The surface this nanobody covers on its target, the molybdopterin-guanine dinucleotide biosynthesis adapter protein, consists mainly of a helix, a neighbouring strand and nearby loops. Nothing here has been assayed: the structures and all effects on binding are computed predictions.

Target sequence: MVKVLQVVGYKKSGKTTTMNQIIKQLKSLNYHVAVVKHHGEIGGQEIDIPQSRDHITYIESGADESIVQGYQYIHKLRRNAALELEMIINEEVTCKDIVLVEGYKAARYDKIVLYNNEEDKQTLSQLSNIVLMVDTSVDSEAVIYEFIQSWVGDTRETF

Starting nanobody: EVQLVESGGGVVQPGGSLRLSCAASGFTFSKYAMYWYRQAAGIERELIAAILIRGNTNYVDSVKGRFTISRDNSENTMYLQMNSLRAEDTGLYYCATLYLNRNGIYELYWGQGTLVTVSS

Folding the sequences together gives this model.
């Protein structure tokens, strides 16, 4: 059974640092971890695609998906069908012990909320399904670590 | 309402000792992990020691072997025994707990701090 955890916060609240910490912790516990991120909370430009023009050209010519095997990574490009987060998790995520989600503030999964000032705290406290509020203006690493140890323990069937 | 009150700070010479206390009220103390943080001037508040519900302790490297965290659940009190104090240990010392509020949200709650000054 997959567990889903969101990490939400405004720009420069420490989302990337927190996501990476949680990934390292979950991998040390032998979970398989997938990450979903919402691009475009800030702007409308497409993400940088690290592959050659051919990868994009195949999609523009009508291919439904293009897969390029790199040295260390596999890159998969699909045309966006405007999927909701639930559909992305169910149909695009293949590694399904735990799904970490960066952003998607309106989604209703368990959320860690990051803030570094009182105004942001007040605004973000209205989100649904908040399980942890973290003040990232102080050293928060141990607090997040202890929370994740407890949160992941509901389904402890890993090896 | 969660309340945490630190005490035991003061001025001490390098190599000296202090014992800090954190009196807790407004929650079931024995069901929560407790933490000591410190804040030196110009630095973010840093975790230095933790004591978990089951009594396990954790320390940052800079205080290992010199500081001992403990708790007395019958007195709702956490302690920090600080030995072999150094000038670098100067700062405000805060106790904290990761408390589950009425809305089912974990959040870190703080005391007001007690000042420790290590000076020759």
């Amino acid at each position: 059974m997959v567990k889903v955890l969101q990490v939400v916060g405004y720009k420069k609240s420490g989302k990337t640092t927190t996501m990476n910490q949680i990934i390292k912790q979950l991998k040390s516990l032998n979970y398989h971890v997938a990450v979903v991120k919402h691009h475009g909370e800030i702007g409308g430009q497409e993400i940088d695609i690290p592959q050659s023009r051919d990868h994009i050209t195949y999609i523009e010519s009508g291919a439904d998906e293009s897969i390029v095997q790199g040295y260390q990574y596999i890159h998969k490009l699909r045309r966006n069908a405007a999927l909701e987060l639930e559909m992305i998790i169910n149909e695009e995520v293949t590694c399904k012990d735990i799904v970490l989600v960066e952003g998607y503030k309106a989604a209703r999964y368990d959320k860690i909320v990051l803030y570094n000032n009182e105004e942001d705290k007040q605004t973000l406290s209205q989100l649904s399904n908040i399980v942890l509020m973290v003040d990232t203006s102080v050293d928060s690493e141990a607090v997040i670590y202890e929370f994740i140890q407890s949160w992941v323990g509901d389904t402890r069937e890993t090896f | 309402e969660v309340q945490l009150v630190e005490s035991g700070g003061g001025v001490v010479q390098p190599g000296g000792s202090l014992r800090l206390s954190c009196a807790a009220s407004g929650f079931t103390f024995s069901k929560y992990a407790m933490y000591w943080y410190r804040q030196a001037a110009g630095i973010e508040r840093e975790l230095i020691a933790a004591i978990l519900i089951r009594g396990n302790t954790n320390y940052v490297d800079s205080v290992k072997g010199r500081f001992t965290i403990s708790r007395d659940n019958s007195e709702n009190t956490m302690y920090l025994q600080m030995n072999s104090l150094r000038a670098e240990d100067t700062g405000l010392y805060y106790c904290a707990t990761l408390y589950l509020n009425r809305n089912g949200i974990y959040e870190l709650y703080w005391g007001q701090g007690t000042l420790v000054t290590v000076s020759s």

Numbering runs sequentially along each chain rather than by an antibody scheme. Every mutation is in the binder, and each variant is compared with the parent sequence, the best design so far.

## Positions 98 and 104

In CDR3, the binder's third recognition loop, Leu98 rests on target Leu132 and Val143, while Gly104 grazes Ile130 and Val131. Does p.Leu98Arg/p.Gly104Phe help, hurt or change nothing?

It is predicted to hurt badly, and no reliable bound pose emerges. A charge among hydrophobic residues or a ring replacing flexible glycine could each be responsible.

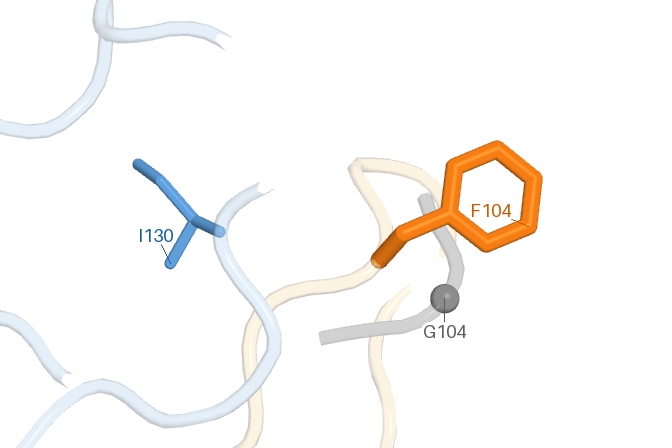
p.Gly104Phe is overlaid on the parent pose near target Ile130, with the old residue gray, the new orange and the target blue. The close-ups each come from a single predicted structure, whose polar contacts are dashed; some don't hold up in repeat predictions, and the text doesn't count them.

## Positions 98 and 106

Leu98 contacts target Leu132 and Val143; Tyr106 lies against target Leu132 and Phe147 and forms backbone hydrogen bonds with Val131 and Met133. Is p.Leu98Glu/p.Tyr106Ile at least as good as the parent sequence?

No, it is predicted to fall far short. The binder cannot be placed with confidence, perhaps because of a buried acid, a missing ring, or both.

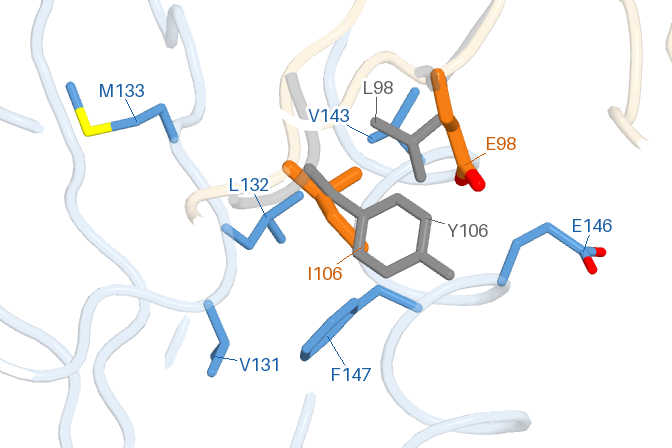
p.Leu98Glu/p.Tyr106Ile is overlaid on the parent pose near target Leu132, Val143 and Phe147.

## Positions 29 and 53

Neither Phe29 in CDR1 nor Ile53 in CDR2 steadily touches the target. Does binding get worse or better with p.Phe29Ile/p.Ile53Ser?

Better, by prediction, and this becomes the parent sequence. Ser53 brushes target Glu146, while binder Ala33 and Tyr35 gain contact with Glu146 and Val143 respectively. Some contacts disappear, including binder Arg45's backbone bond to target Asp139. The binder may settle differently against the helix, though neither mutation can be credited alone.

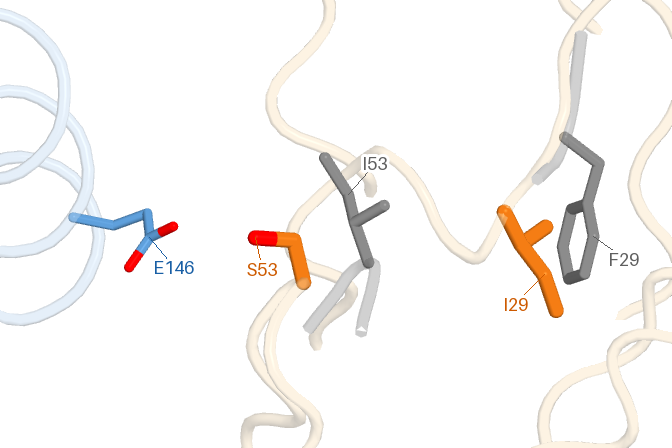
p.Phe29Ile/p.Ile53Ser appears with target Glu146.

## Position 57

Thr57 in CDR2 has no lasting target contact. Would p.Thr57Ile compromise the binder's hold?

Probably not: the modelled hold tightens, and the mutation is kept. Ile57 also lacks a steady partner, but binder Leu98 now reaches target Glu146, suggesting an indirect effect.

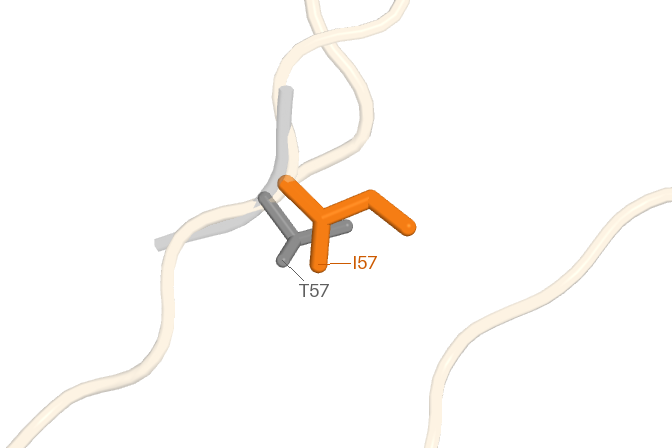
p.Thr57Ile has no target residue near enough to draw.

## Positions 35 and 107

Tyr35 in CDR1 leans on target Val143, while Glu107 in CDR3 forms a salt bridge with target Lys121 and touches Met133. Does p.Tyr35Trp/p.Glu107Ile favour binding or disfavour it?

It strongly disfavours predicted binding, leaving no dependable pose. Tryptophan may crowd the helix, and isoleucine cannot form the salt bridge; their effects cannot be separated here.

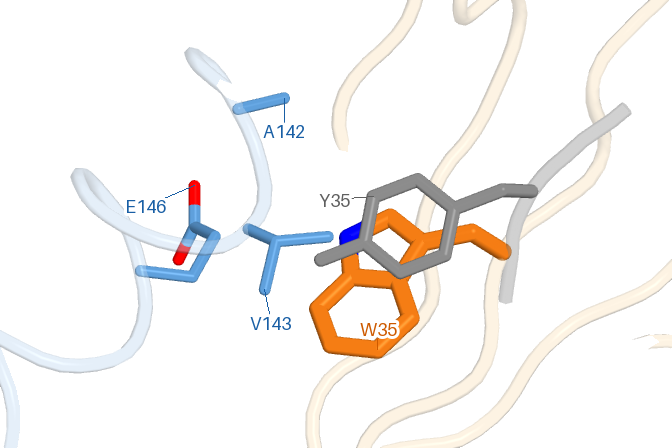
p.Tyr35Trp appears with target Ala142, Val143 and Glu146.

## Position 33

Ala33 in CDR1 sits against target Glu146. Would you rate p.Ala33Asn helpful, harmful or neutral?

Harmful, the prediction says. Asn33 only skims Glu146, which also loses its contact with binder Leu98 and the hydrogen bond it has by now formed with binder Ser53. A larger, polar side chain probably fits this spot poorly.

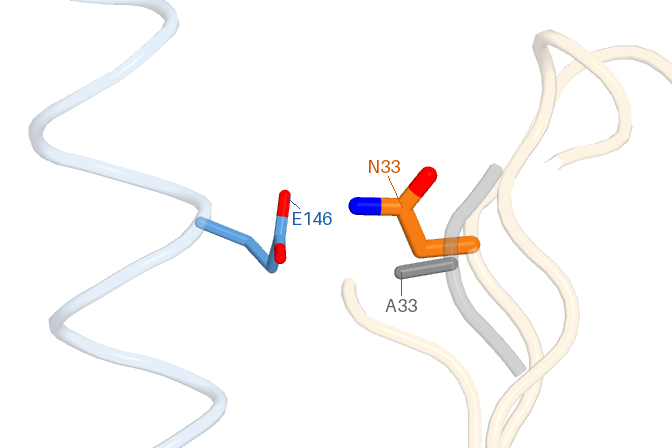
p.Ala33Asn is shown beside target Glu146.

## Positions 56 and 58

Asn56 and Asn58 in CDR2 have no steady target partners. If you need to match the parent sequence, does p.Asn56Ser/p.Asn58Lys clear that bar?

Yes, it is predicted to surpass it, and both mutations carry forward. Ser56 grazes target Glu157 and Lys58 lies against Phe159, while binder Leu52 and Arg54 gain target Tyr145 and Thr155 respectively. Broader CDR2 coverage may explain the pair's benefit.

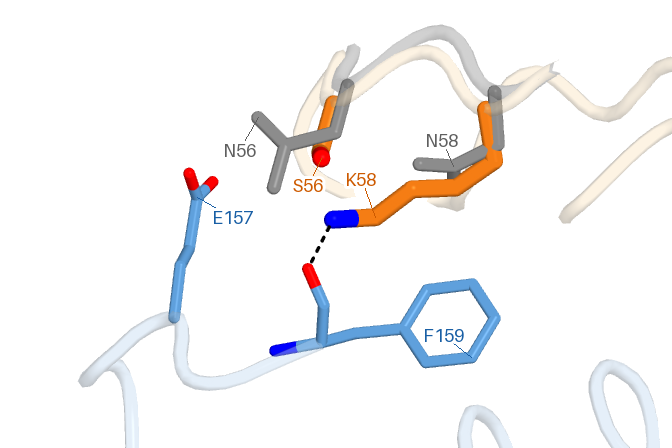
p.Asn56Ser/p.Asn58Lys appears with target Glu157 and Phe159.

## Position 106

Tyr106 pairs its backbone with target Val131 and Met133 and presses on Leu132 and Phe147. Can you tell whether p.Tyr106Thr makes binding worse or better?

Worse, according to the prediction. Thr106 keeps the same partners, but binder Ile105 loses target Leu132, and binder Arg54 loses Thr155. Backbone pairing needs no ring, yet tyrosine's bulk may support the surrounding packing.

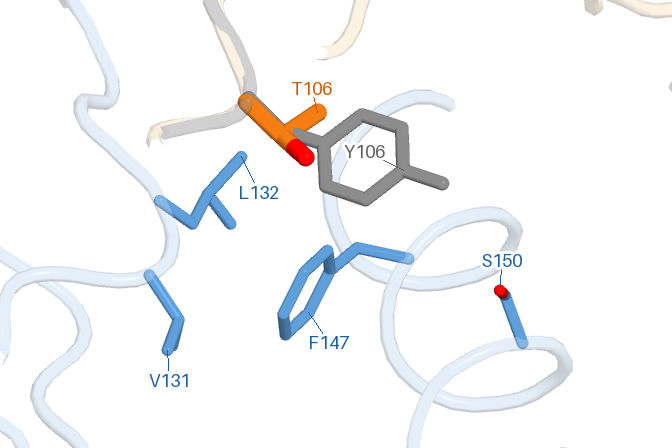
p.Tyr106Thr appears with target Val131, Leu132, Phe147 and Ser150.

## Position 31

Lys31 in CDR1 makes no persistent target contact. Is p.Lys31Arg likely to loosen the hold?

No, the computed hold stays about the same, and the parent sequence stands. Arg31 keeps the charge and also finds no steady partner, which probably explains the tie.

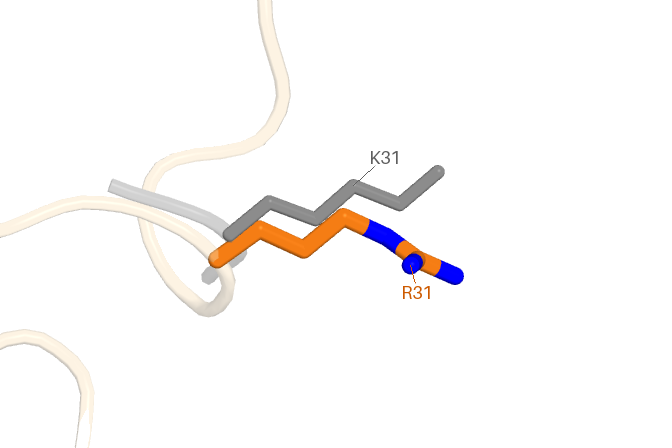
p.Lys31Arg has no target residue close enough to show.

## Positions 52 and 100

Leu52 in CDR2 covers target Tyr145 and Glu146; Leu100 in CDR3 has no stable contact. Does p.Leu52Lys/p.Leu100Ala work for binding or against it?

Against it, as modelled. Lys52 keeps Glu146 but loses Tyr145, and Ala100 gains nothing. Binder Tyr35, Arg54 and Leu98 also shed contacts. Leucine may suit the aromatic neighbour better than lysine does, although the alanine could contribute.

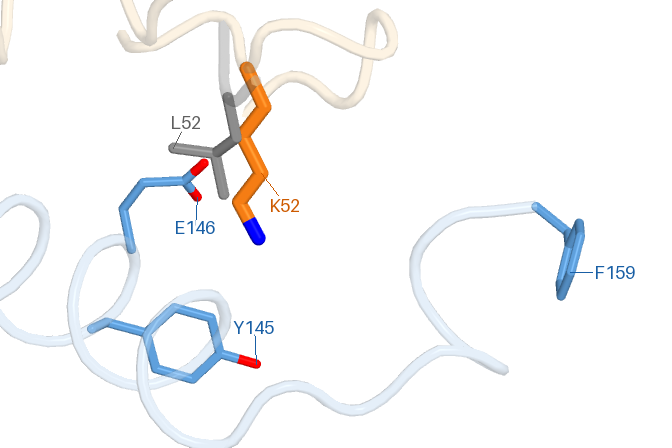
p.Leu52Lys appears with target Tyr145, Glu146 and Phe159.

## Position 35

Tyr35 now rests on target Ala142 and Val143. Does p.Tyr35Leu help, hurt or make no difference?

It is predicted to be about neutral and is not adopted. Leu35 touches both residues only lightly, and binder Arg54 loses target Thr155. A medium-sized hydrophobic side chain seems sufficient here.

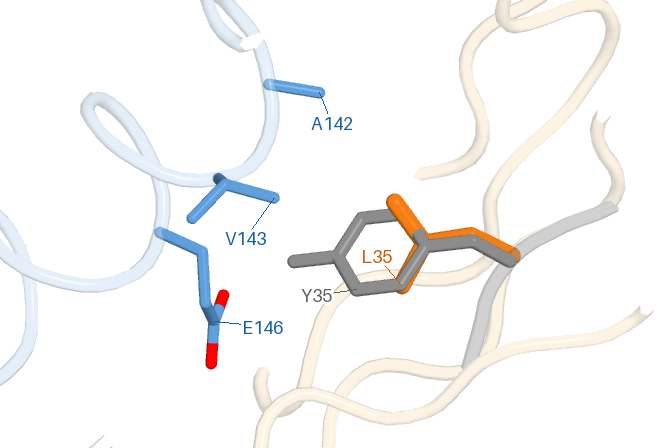
p.Tyr35Leu is shown with target Ala142, Val143 and Glu146.

## Positions 52 and 102

Leu52 contacts target Tyr145 and Glu146, whereas Arg102 in CDR3 has no regular partner. Does p.Leu52Lys/p.Arg102Glu measure up to the parent sequence?

No, its predicted binding falls far short. Lys52 again loses Tyr145, and binder Arg54 and Leu98 lose target Thr155 and Glu146 respectively. Lysine is suspect in both variants, but never tested alone. Glu102 makes no steady contact, so the contacts do not explain the larger drop.

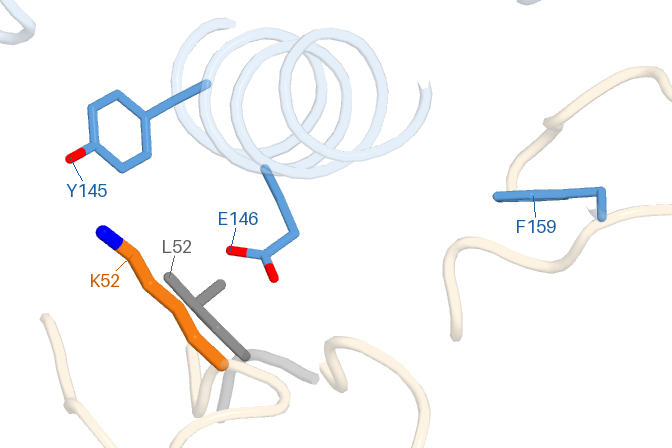
This variant's p.Leu52Lys appears with target Tyr145, Glu146 and Phe159.

## Position 58

Lys58 lies along target Phe159. Is binding better or worse with p.Lys58Tyr?

Most likely neither, by prediction, so lysine stays. Tyr58 keeps the Phe159 contact, and binder Ser56 settles against target Glu157. A ring can apparently stand in for lysine's hydrocarbon stem.

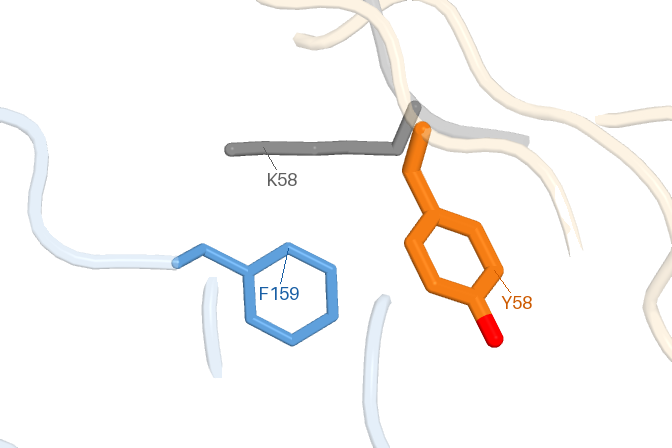
p.Lys58Tyr is shown beside target Phe159.

## Position 33 again

Ala33 nestles against target Glu146. Would p.Ala33Ser weaken the binder's grip?

Yes, the grip is expected to weaken. Ser33 hardly reaches Glu146, and although binder Arg54 gains a salt bridge to that residue, binder Tyr35, Tyr37 and Leu52 all lose packing contacts. Since serine and asparagine both do worse, polarity may matter as well as size.

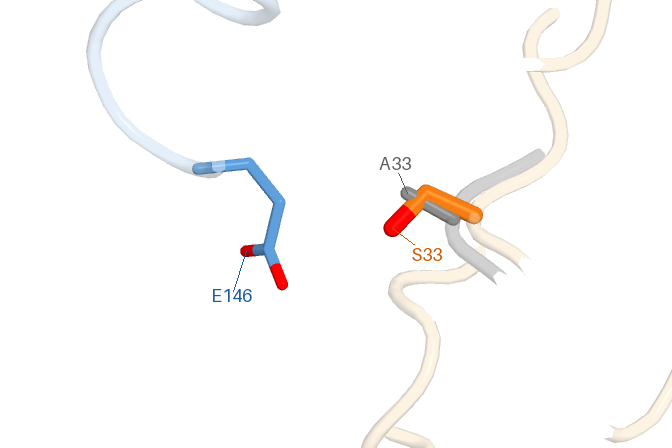
p.Ala33Ser appears with target Glu146.

## Position 35 again

Tyr35 covers target Ala142 and Val143. Does p.Tyr35Ala favour or disfavour binding?

It disfavours modelled binding. Ala35 has no steady contact, and binder Tyr37 loses target Val138. Alanine is probably too short for a gap that leucine can just span.

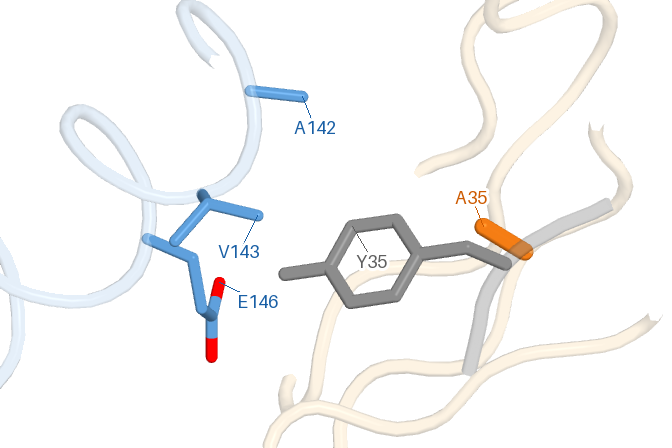
p.Tyr35Ala appears with target Ala142, Val143 and Glu146.

## Arginine at 58

Lys58's partner is target Phe159. How would you rate p.Lys58Arg: helpful, harmful or neutral?

Roughly neutral in the prediction, so the parent sequence remains. Arg58 trades Phe159 for a salt bridge with target Glu141 and packing against Tyr145, changes that may cancel out.

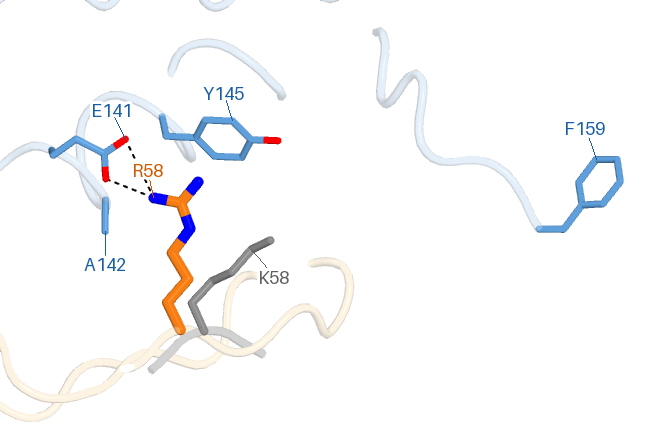
p.Lys58Arg appears with target Glu141, Ala142, Tyr145 and Phe159.

## Isoleucine at 58

With Lys58 on target Phe159 as the standard, does p.Lys58Ile do at least as well?

Yes, it is predicted to roughly match the parent sequence, without replacing it. Ile58 merely brushes target Ala142, suggesting that the Phe159 contact is dispensable.

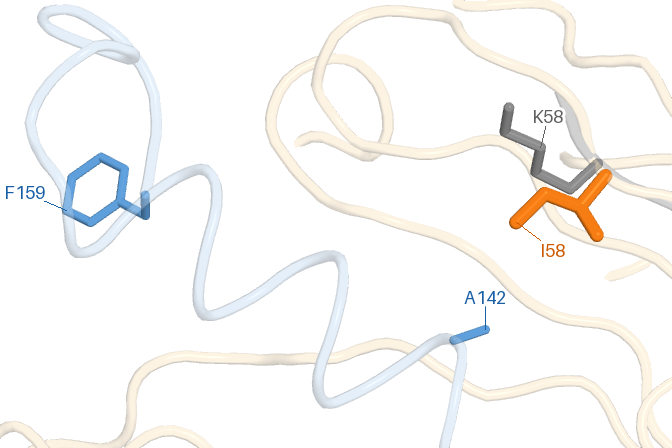
p.Lys58Ile appears with target Ala142 and Phe159.

## What the target wants

The best design carries p.Phe29Ile/p.Ile53Ser/p.Asn56Ser/p.Thr57Ile/p.Asn58Lys. It is predicted to bind far better than the starting nanobody, with a confidently modelled interface.

Final sequence: EVQLVESGGGVVQPGGSLRLSCAASGFTISKYAMYWYRQAAGIERELIAAILSRGSIKYVDSVKGRFTISRDNSENTMYLQMNSLRAEDTGLYYCATLYLNRNGIYELYWGQGTLVTVSS

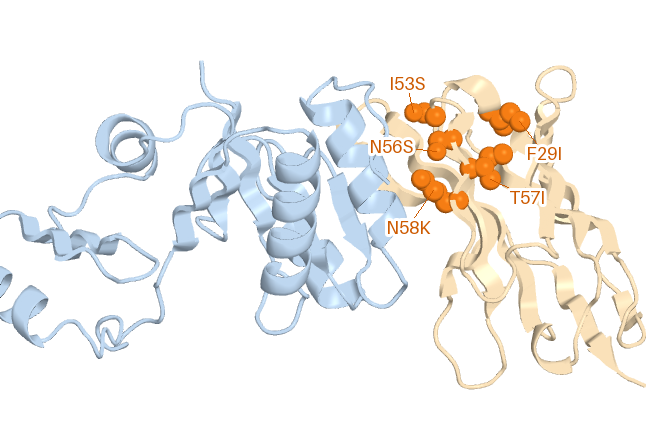
The final complex shows the target in pale blue and the binder in pale orange, with mutated side chains as orange spheres.

The predictions favour keeping CDR3 along the target strand: hydrophobic Ile105 on Ile130 and Leu132, aromatic Tyr106 with its backbone paired to Val131 and Met133, and acidic Glu107 beside Lys121. Binder Leu98 and Leu108 cover target Val143, while framework Tyr37, Leu47 and Trp110 meet the target loop at Val138 and Asp139. Of these binder positions, only 106 is tested alone.

Against the helix, the predictions favour small, nonpolar alanine at binder position 33, tyrosine or leucine at 35, and probably leucine at 52, with Ser53 offering a hydrogen bond to target Glu146. Binder position 58 accepts basic, aromatic and aliphatic side chains alike. The predictions discourage polar residues at 33, alanine at 35 and threonine at 106. On the less direct evidence of paired mutations, they also discourage charges at 52 or 98, even with acidic Glu146 nearby on the target.